# Tuning a minibinder against a gene transfer agent protein

The binder covers a largely helical surface on a gene transfer agent protein from Nitrobacteraceae, where hydrophobic side chains lie beside polar and charged ones.

Target sequence, possibly one domain of the protein: MTDITTNECARQIQFAGELRTFNLNSADVLSTIAGSHDLRNLSLLMKFQGRPPLEGQYGPTPAACLKRFINSEYSIADIENVIALGLIGGGTSVDEAFRLVAEHVTSKPLAANALIASEVISALFVGAQEAA

Starting binder, 72 residues: FSIPLLRRLVRAFQRLIAANEQMLADAEAAGPGEPASMTPDEKQLLREYIQTLKSTLRSIIRVLREAERAAQ

Computed backbone of the complex, before any changes:
């Protein structure tokens, strides 16, 4: 029912040396977060071994993920997966998104990337202009 | 998280909770075969989702109050 499908949730954020678009509000990304085995998102879901990519404390939903960031209880996987999925929903290819995460998020200091992930998940609920 | 963002999150979650509580109320009032009807399992999942939304809202409000006090 909620048809928030536009670039209102798209954030432009400096990441990995460039200003990049992050947007969790795409059909393929949201289906992947839900763990849906839709034919269109199956290859993306299999990058997460067929499991909900935002699985964690409080549950696998975007609201549960936001709660983890609000409380500073996120995992490194939360940061990695929010950033990867945001890039993919923002138009970056799947392979490039995972390469960027592996190179710039995995095993790097957490603080800046946690801020990026917080902004990306927040924009899903309040839009990108308001998250700034 | 900035204060303006936290306030917007509060409003967004209040609206989400109200909408899902209305959906649950409609499902509880629905007769068999009506569009709003839900199975008992579906209603339980919706109740659990509503509790997740409320729990997240409480965390947002707490952090907002802390941020407001820090800005005094």
């Amino acid at each position: 029912m909620t048809d928030i499908t536009t670039n209102e949730c798209a954030r432009q954020i400096q990441f990995a040396g460039e200003l990049r678009t992050f947007n969790l509000n795409s059909a393929d990304v949201l289906s992947t977060i839900a763990g849906s085995h839709d034919l269109r998102n199956l290859s993306l879901l299999m990058k997460f071994q067929g499991r909900p990519p935002l699985e964690g404390q409080y549950g696998p939903t975007p609201a549960a993920c936001l709660k983890r960031f609000i409380n500073s209880e996120y995992s490194i996987a939360d940061i990695e997966n929010v950033i990867a999925l945001g890039l993919i929903g923002g138009g970056t290819s799947v392979d490039e998104a995972f390469r960027l995460v592996a190179e710039h998020v995995t095993s790097k200091p957490l603080a800046a990337n946690a801020l990026i992930a917080s902004e990306v998940i927040s924009a899903l609920f309040v839009g990108a202009q308001e998250a700034a | 998280f900035s204060i303006p963002l936290l306030r917007r999150l509060v409003r967004a979650f209040q609206r989400l909770i109200a909408a899902n509580e209305q959906m649950l109320a409609d499902a509880e009032a629905a007769g068999p075969g009506e569009p709003a009807s839900m199975t008992p399992d579906e209603k339980q999942l919706l109740r659990e989702y509503i509790q997740t939304l409320k729990s997240t809202l409480r965390s947002i409000i707490r952090v907002l109050r802390e941020a407001e006090r820090a800005a005094q």

The binder's Phe1, in a loop, and its first helix cover target Leu66, Phe69, Ser122, Phe125 and Val126. Its second helix runs past target Ala63, Ala64, Lys67, Ile70 and Asn71.

All structures here are computed, and all binding effects are predicted from them, not measured. Each mutant is made from and compared with the current best design, called the template.

## 1. L6K/V63L

Predicted affinity falls sharply with L6K/V63L. In the template, Leu6 grazes target Ile70 and Val63 rests against it. The mutant cannot be placed reliably, perhaps because a charge or a longer side chain fits poorly beside that isoleucine.

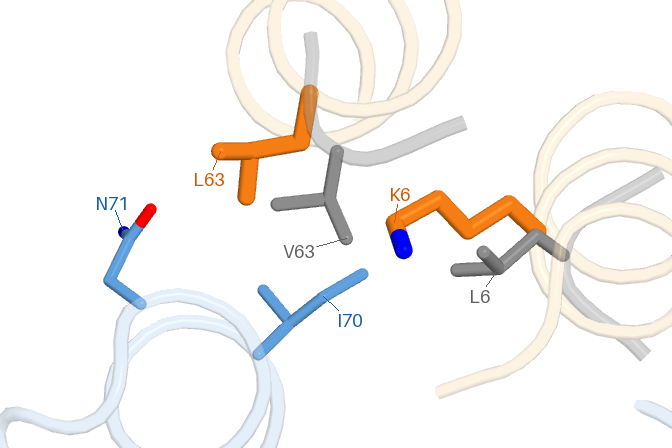
V63L and L6K near target Ile70 and Asn71, with old side chains gray, new ones orange and target residues blue. Throughout, dashed lines are the polar contacts of just the one model drawn; the description keeps to bonds found in a majority of the models.

## 2. F1Y/R8Y/F13Y

F1Y/R8Y/F13Y is predicted to be strongly deleterious, leaving the binding mode uncertain. Both phenylalanines originally touch target Leu66 among other hydrophobic residues, while Arg8 reaches target Glu130. Burying new hydroxyls may be costly, but no mutation is isolated.

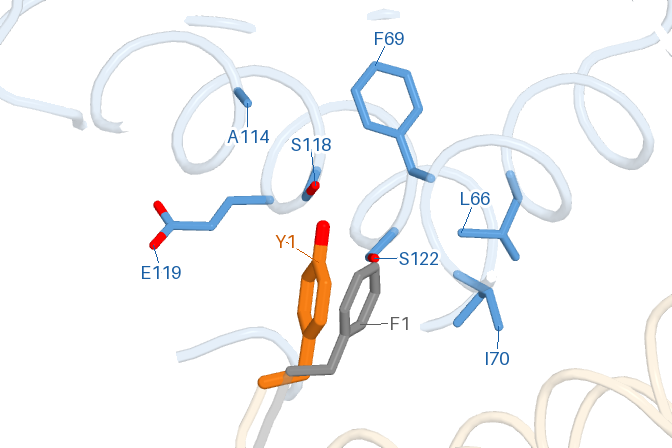
F1Y, overlaid on the template's pose, near target Leu66, Phe69 and Ile70.

## 3. F1Y/A12D/I60R

F1Y/A12D/I60R greatly underperforms in silico and yields no dependable complex. Ala12 lies near target Phe125 and Val126, and Ile60 contacts target Ile70. Besides adding a hydroxyl at position 1, the mutant probably brings charges against nonpolar surface.

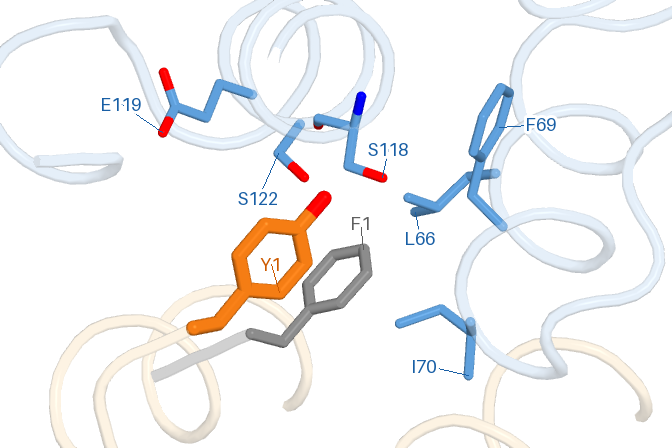
F1Y, superimposed on the template's pose, beside target Phe69, Ile70 and Ser118.

## 4. M23E/T52E/S55D

Predicted affinity rises with M23E/T52E/S55D, which becomes the template. Position 52, in the second helix, trades contact with target Ala64 for packing and a hydrogen bond at target Thr61, in a loop. Glutamate's longer reach may explain the gain.

Glu23 makes no lasting contact, and Asp55 only skims target Lys67, to which Ser55 was hydrogen-bonded. Thr56 and Ser59 also lose their hydrogen bonds to the target, so these appear dispensable.

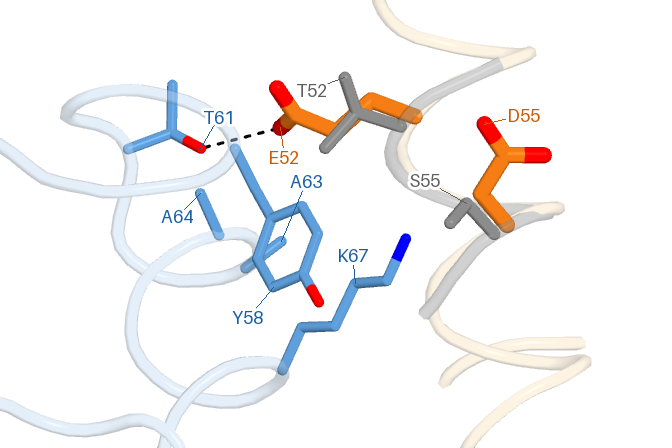
T52E and S55D near target Thr61, Ala64 and Lys67.

## 5. E34G/E52T

E34G/E52T is predicted to impair binding. The restored Thr52 loses the hydrogen bond to target Thr61, although Thr56 regains its bond to the backbone of target Ala63. This supports a role for Glu52, though Gly34, in a loop outside the interface, could also contribute.

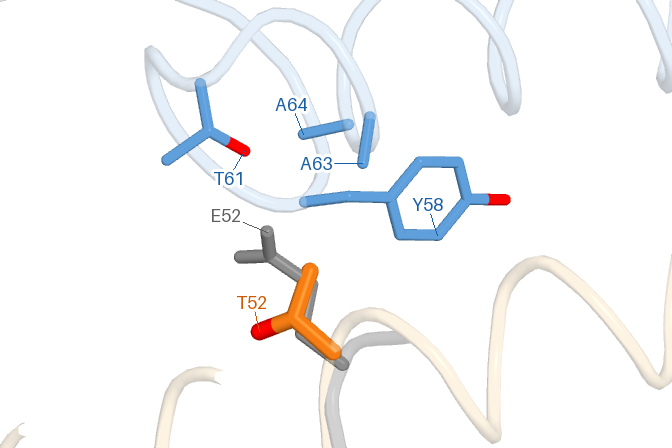
E52T beside target Thr61 and Ala63.

## 6. L16I/T56M

With L16I/T56M, predicted affinity drops steeply. Met56 extends beyond target Lys67 to Leu66 and Ile70, but Ile16 nearly loses target Phe125, and Phe13 leaves target Ala63. Wider contact at one position may come at the expense of fit elsewhere.

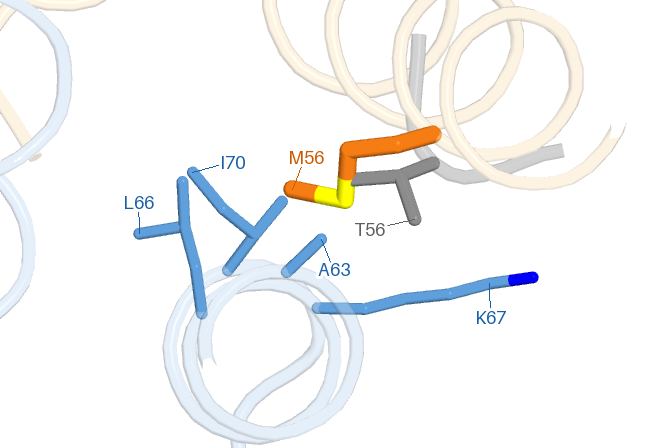
T56M among target Leu66, Lys67 and Ile70.

## 7. R8H/T56Q

R8H/T56Q is predicted to impair binding severely, and its placement is unreliable. Histidine is shorter than arginine and usually neutral, so it probably forfeits Arg8's salt bridge to target Glu130. Glutamine adds polar bulk where Thr56 meets target Lys67.

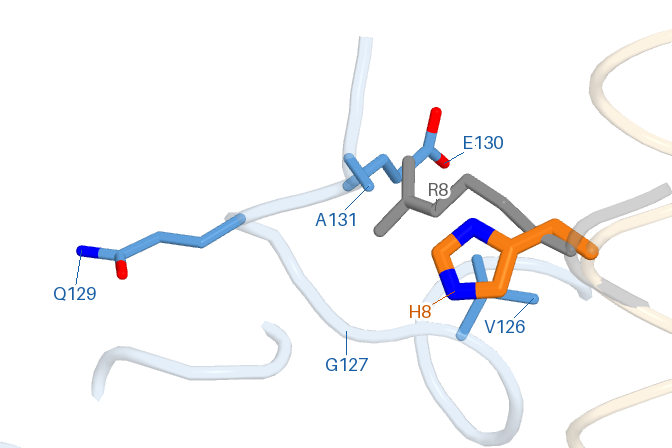
R8H near target Val126 and Glu130.

## 8. L16S/E52S/T56D

In silico, L16S/E52S/T56D underperforms by a wide margin. The template's residues meet target Phe125, Thr61 and Lys67, respectively. The serines are plausibly too short to keep their contacts, but there is no trustworthy pose to confirm this.

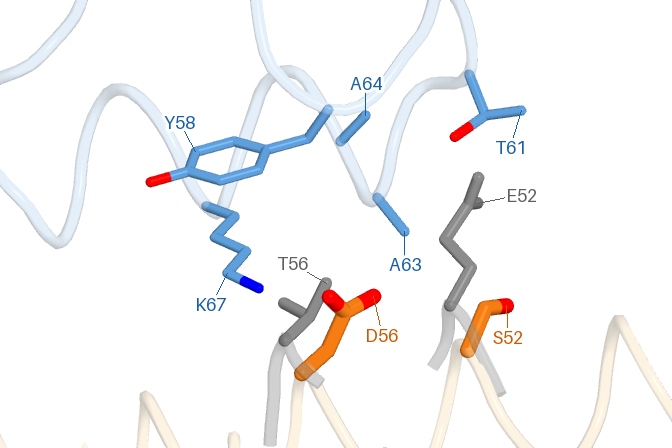
E52S and T56D near target Thr61, Ala63 and Lys67.

## 9. F1I/L9F/R62P

A large fall in predicted affinity follows F1I/L9F/R62P. Phe9 spreads from target Val126 to Leu66, Ile70 and Ser122, yet Leu5 and Leu16 lose their packing, and Ile1 retains only target Ile70. Pro62 removes a hydrogen bond to target Asn71 and may distort the second helix.

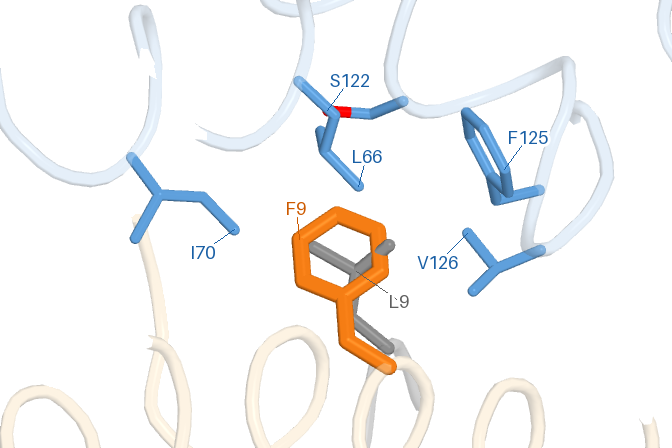
L9F among target Leu66, Ile70, Ser122 and Val126.

## 10. L9H/F13L/S59Q

L9H/F13L/S59Q is predicted to be highly deleterious. His9 and Gln59 gain hydrogen bonds to target Ser122 and Asn71, respectively. However, Leu13 merely brushes target Phe125, where Phe13 also covered target Ala63 and Leu66, and Leu5, Arg8 and Leu16 lose contacts. The new bonds apparently cannot replace that packing.

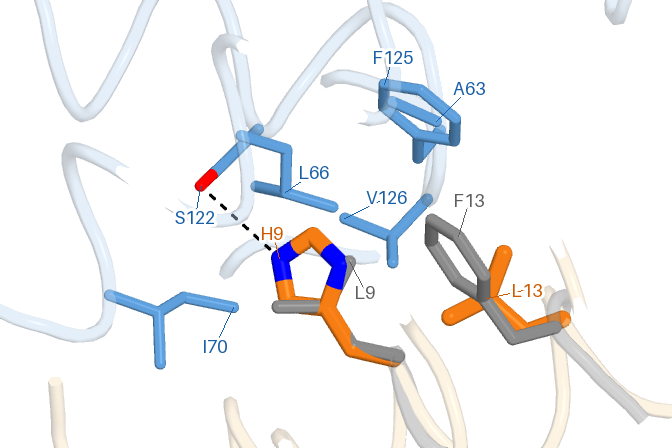
L9H and F13L near target Leu66, Ser122 and Phe125.

## 11. R8Y/Q22K/T56V

R8Y/Q22K/T56V outperforms the template in silico and replaces it. Tyr8 stays against target Val126 and Glu130 without arginine's hydrogen bond or salt bridge. Val56, shaped like threonine but nonpolar, touches target Ala63 as well as Lys67. Lys22 stays outside the interface.

Phe13 loses target Ala63, but Leu9, Ala12 and Arg15 gain target Ser122, Phe125 and Gln129, respectively. Better overall packing is a plausible cause, though the credit cannot be divided.

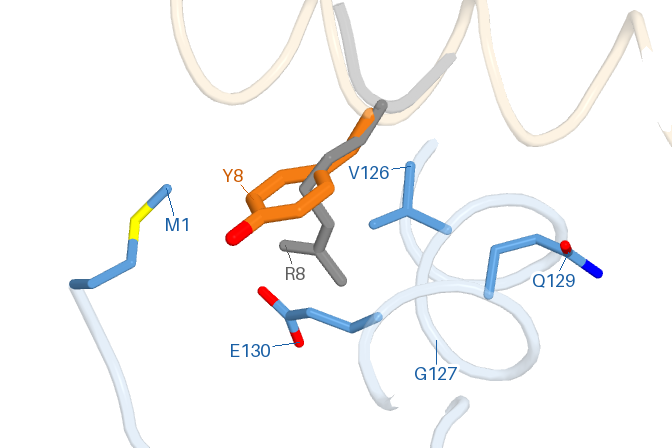
R8Y beside target Val126, Gln129 and Glu130.

## 12. F1I/A18T

F1I/A18T is predicted to improve binding and is carried forward as the template. Ile1 keeps target Ile70 and Ser118 but gives up target Leu66 and Phe69, while Leu9 now reaches that leucine. Thr18 has no persistent target contact. These shifts do not clearly explain the gain, but they suggest that F1I alone does not account for mutant 9.

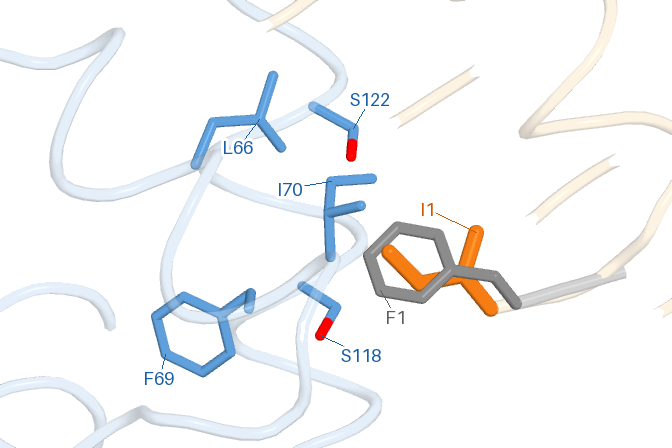
F1I near target Leu66, Phe69, Ile70 and Ser118.

## 13. L5Q/V56E

Predicted affinity plunges with L5Q/V56E, and no convincing complex emerges. Leu5 rests on target Ser122, and Val56 on target Ala63 and Lys67. Polar replacements may be costly to strip of water, even with a lysine near the new glutamate.

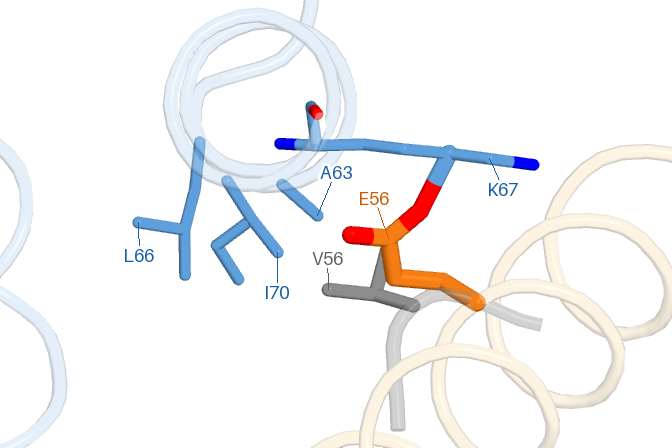
V56E beside target Ala63 and Lys67.

## 14. E52M/D55R

For E52M/D55R, the prediction is strongly deleterious, with the pose unresolved. Methionine cannot match glutamate's hydrogen bond to target Thr61, and Arg55 may repel target Lys67, which Asp55 lightly touches.

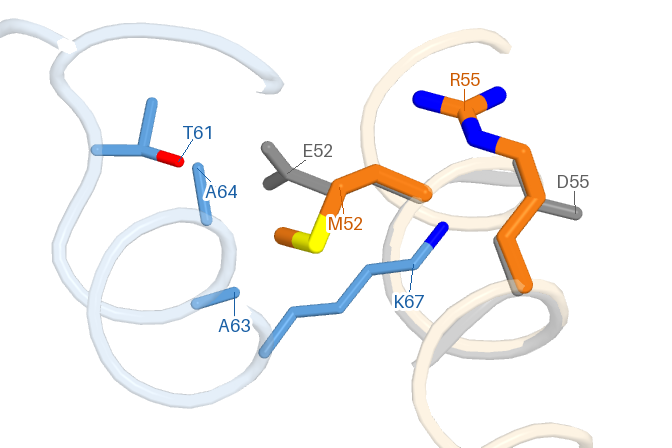
E52M and D55R, overlaid on the template's pose, near target Thr61 and Lys67.

## 15. A12T/S59D

A12T/S59D underperforms in silico. Asp59 turns simple contact with target Lys67 into a salt bridge and bonds to target Asn71, while Thr12 presses closer to target Phe125 and Val126. Those gains may be outweighed as Leu9 loses target Leu66 and Leu16 loses target Phe125.

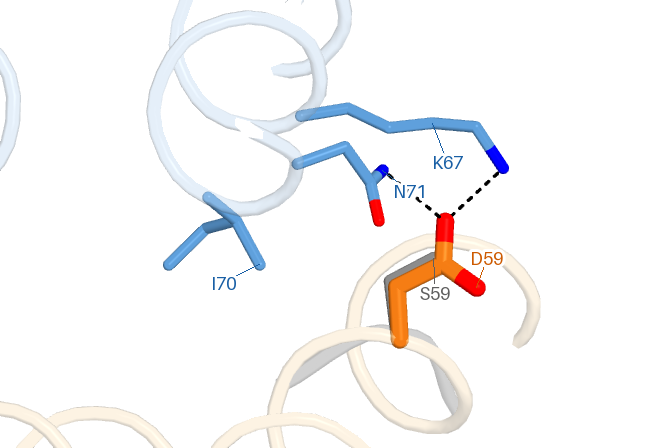
S59D beside target Lys67 and Asn71.

## 16. E52F/S59W

E52F/S59W is predicted to impair binding greatly, and the binder's position is uncertain. Phenylalanine's side chain cannot keep the hydrogen bond to target Thr61, and tryptophan may crowd the spot where Ser59 meets target Lys67.

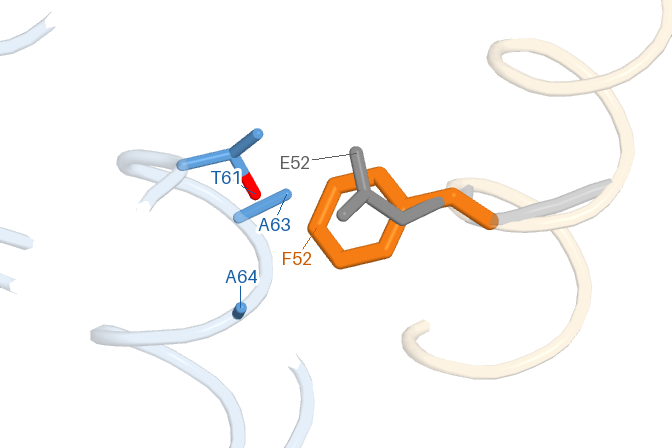
E52F, superimposed on the template's pose, near target Thr61, Ala63 and Ala64.

## 17. L6M/L16I/S59Q

Predicted affinity falls with L6M/L16I/S59Q. Gln59 leaves target Lys67 to bond with target Asn71, while Arg62 loses its own bond there, suggesting an exchange with little benefit. Met6 loses a faint contact with target Ile70, and Ile16 still meets target Phe125.

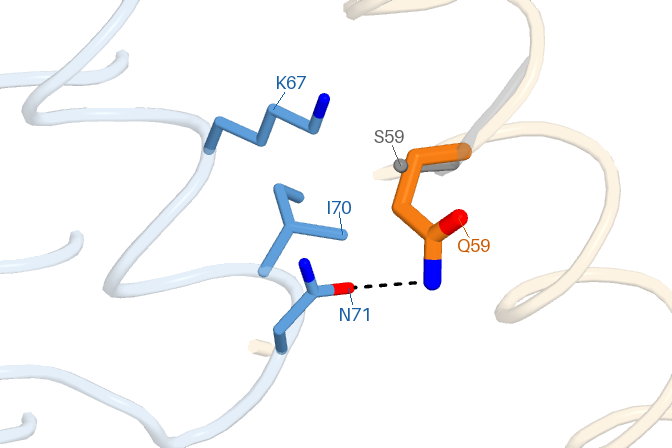
S59Q near target Lys67 and Asn71.

## 18. Y8Q/L9F

Y8Q/L9F heavily underperforms in silico. Gln8 keeps target Val126 but loses target Gln129 and Glu130. Phe9 adds target Ile70 and Ser59 bonds to target Asn71, yet Ile1, Leu5 and Glu52 all shed contacts. Leu5 loses target Ser122 with every ring tried at position 9, hinting that rings displace the first helix.

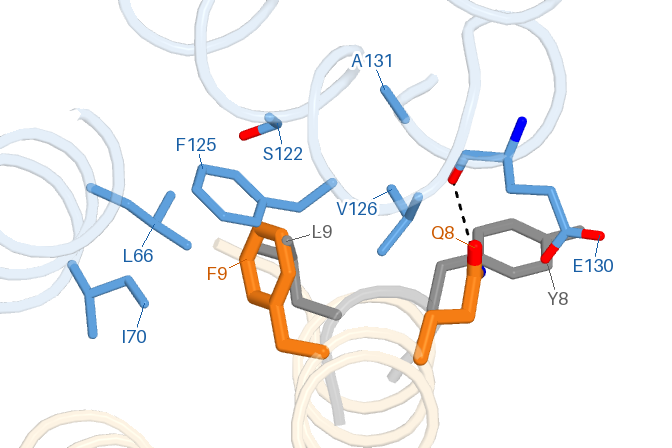
L9F and Y8Q near target Ile70, Ser122, Val126 and Glu130.

## 19. L5V/A12L/S59Y

L5V/A12L/S59Y is predicted to be severely deleterious and cannot be positioned with confidence. Val5 may fall short of target Ser122, while the larger Leu12 and Tyr59 may crowd target Phe125 and Lys67.

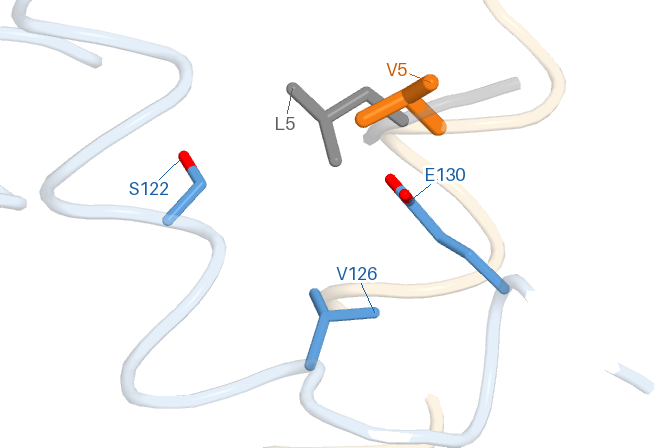
L5V, overlaid on the template's pose, near target Ser122 and Val126.

## What the predictions favor

The best design is mutant 12, which carries F1I/R8Y/A18T/Q22K/M23E/T52E/S55D/T56V and far outperforms the starting binder in silico.

Its sequence: ISIPLLRYLVRAFQRLITANEKELADAEAAGPGEPASMTPDEKQLLREYIQELKDVLRSIIRVLREAERAAQ

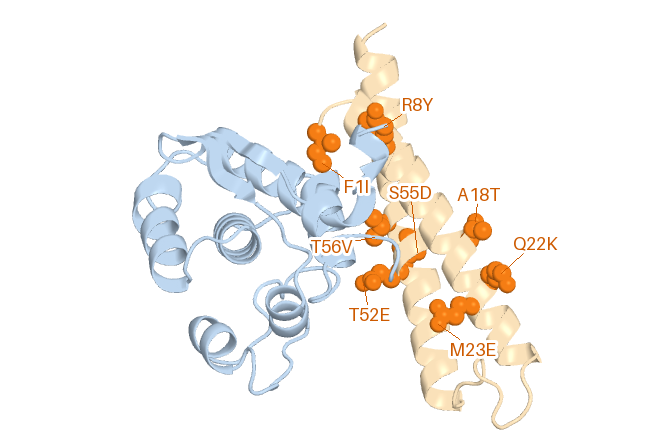
The final complex, with the target pale blue, the binder pale orange and side chains that differ from the start as orange spheres.

Its interface is modelled with confidence, but every mutant combines changes, so preferences at single positions remain inferences.

At the binder's N terminus and along its first helix, the predictions favor fitted hydrophobic side chains. Ile1 meets target Ile70 and Ser118, Leu5 and Leu9 together cover target Leu66, Ser122 and Val126, and Phe13 and Leu16 hold target Phe125. Aromatic Tyr8 lies across target Val126, Gln129 and Glu130.

On the second helix, they favor a long hydrogen-bond acceptor, Glu52, for target Thr61, and compact, nonpolar Val56 for target Ala63 and Lys67. Ser59 stays small, Ile60 and Val63 cover target Ile70, and Arg62 bonds to target Asn71.

They disfavor charged or polar replacements on the hydrophobic face, rings at position 9, larger residues at positions 12, 56 and 59, and proline in the second helix. Above all, they disfavor new contacts that cost existing packing around target Ser122 and Phe125.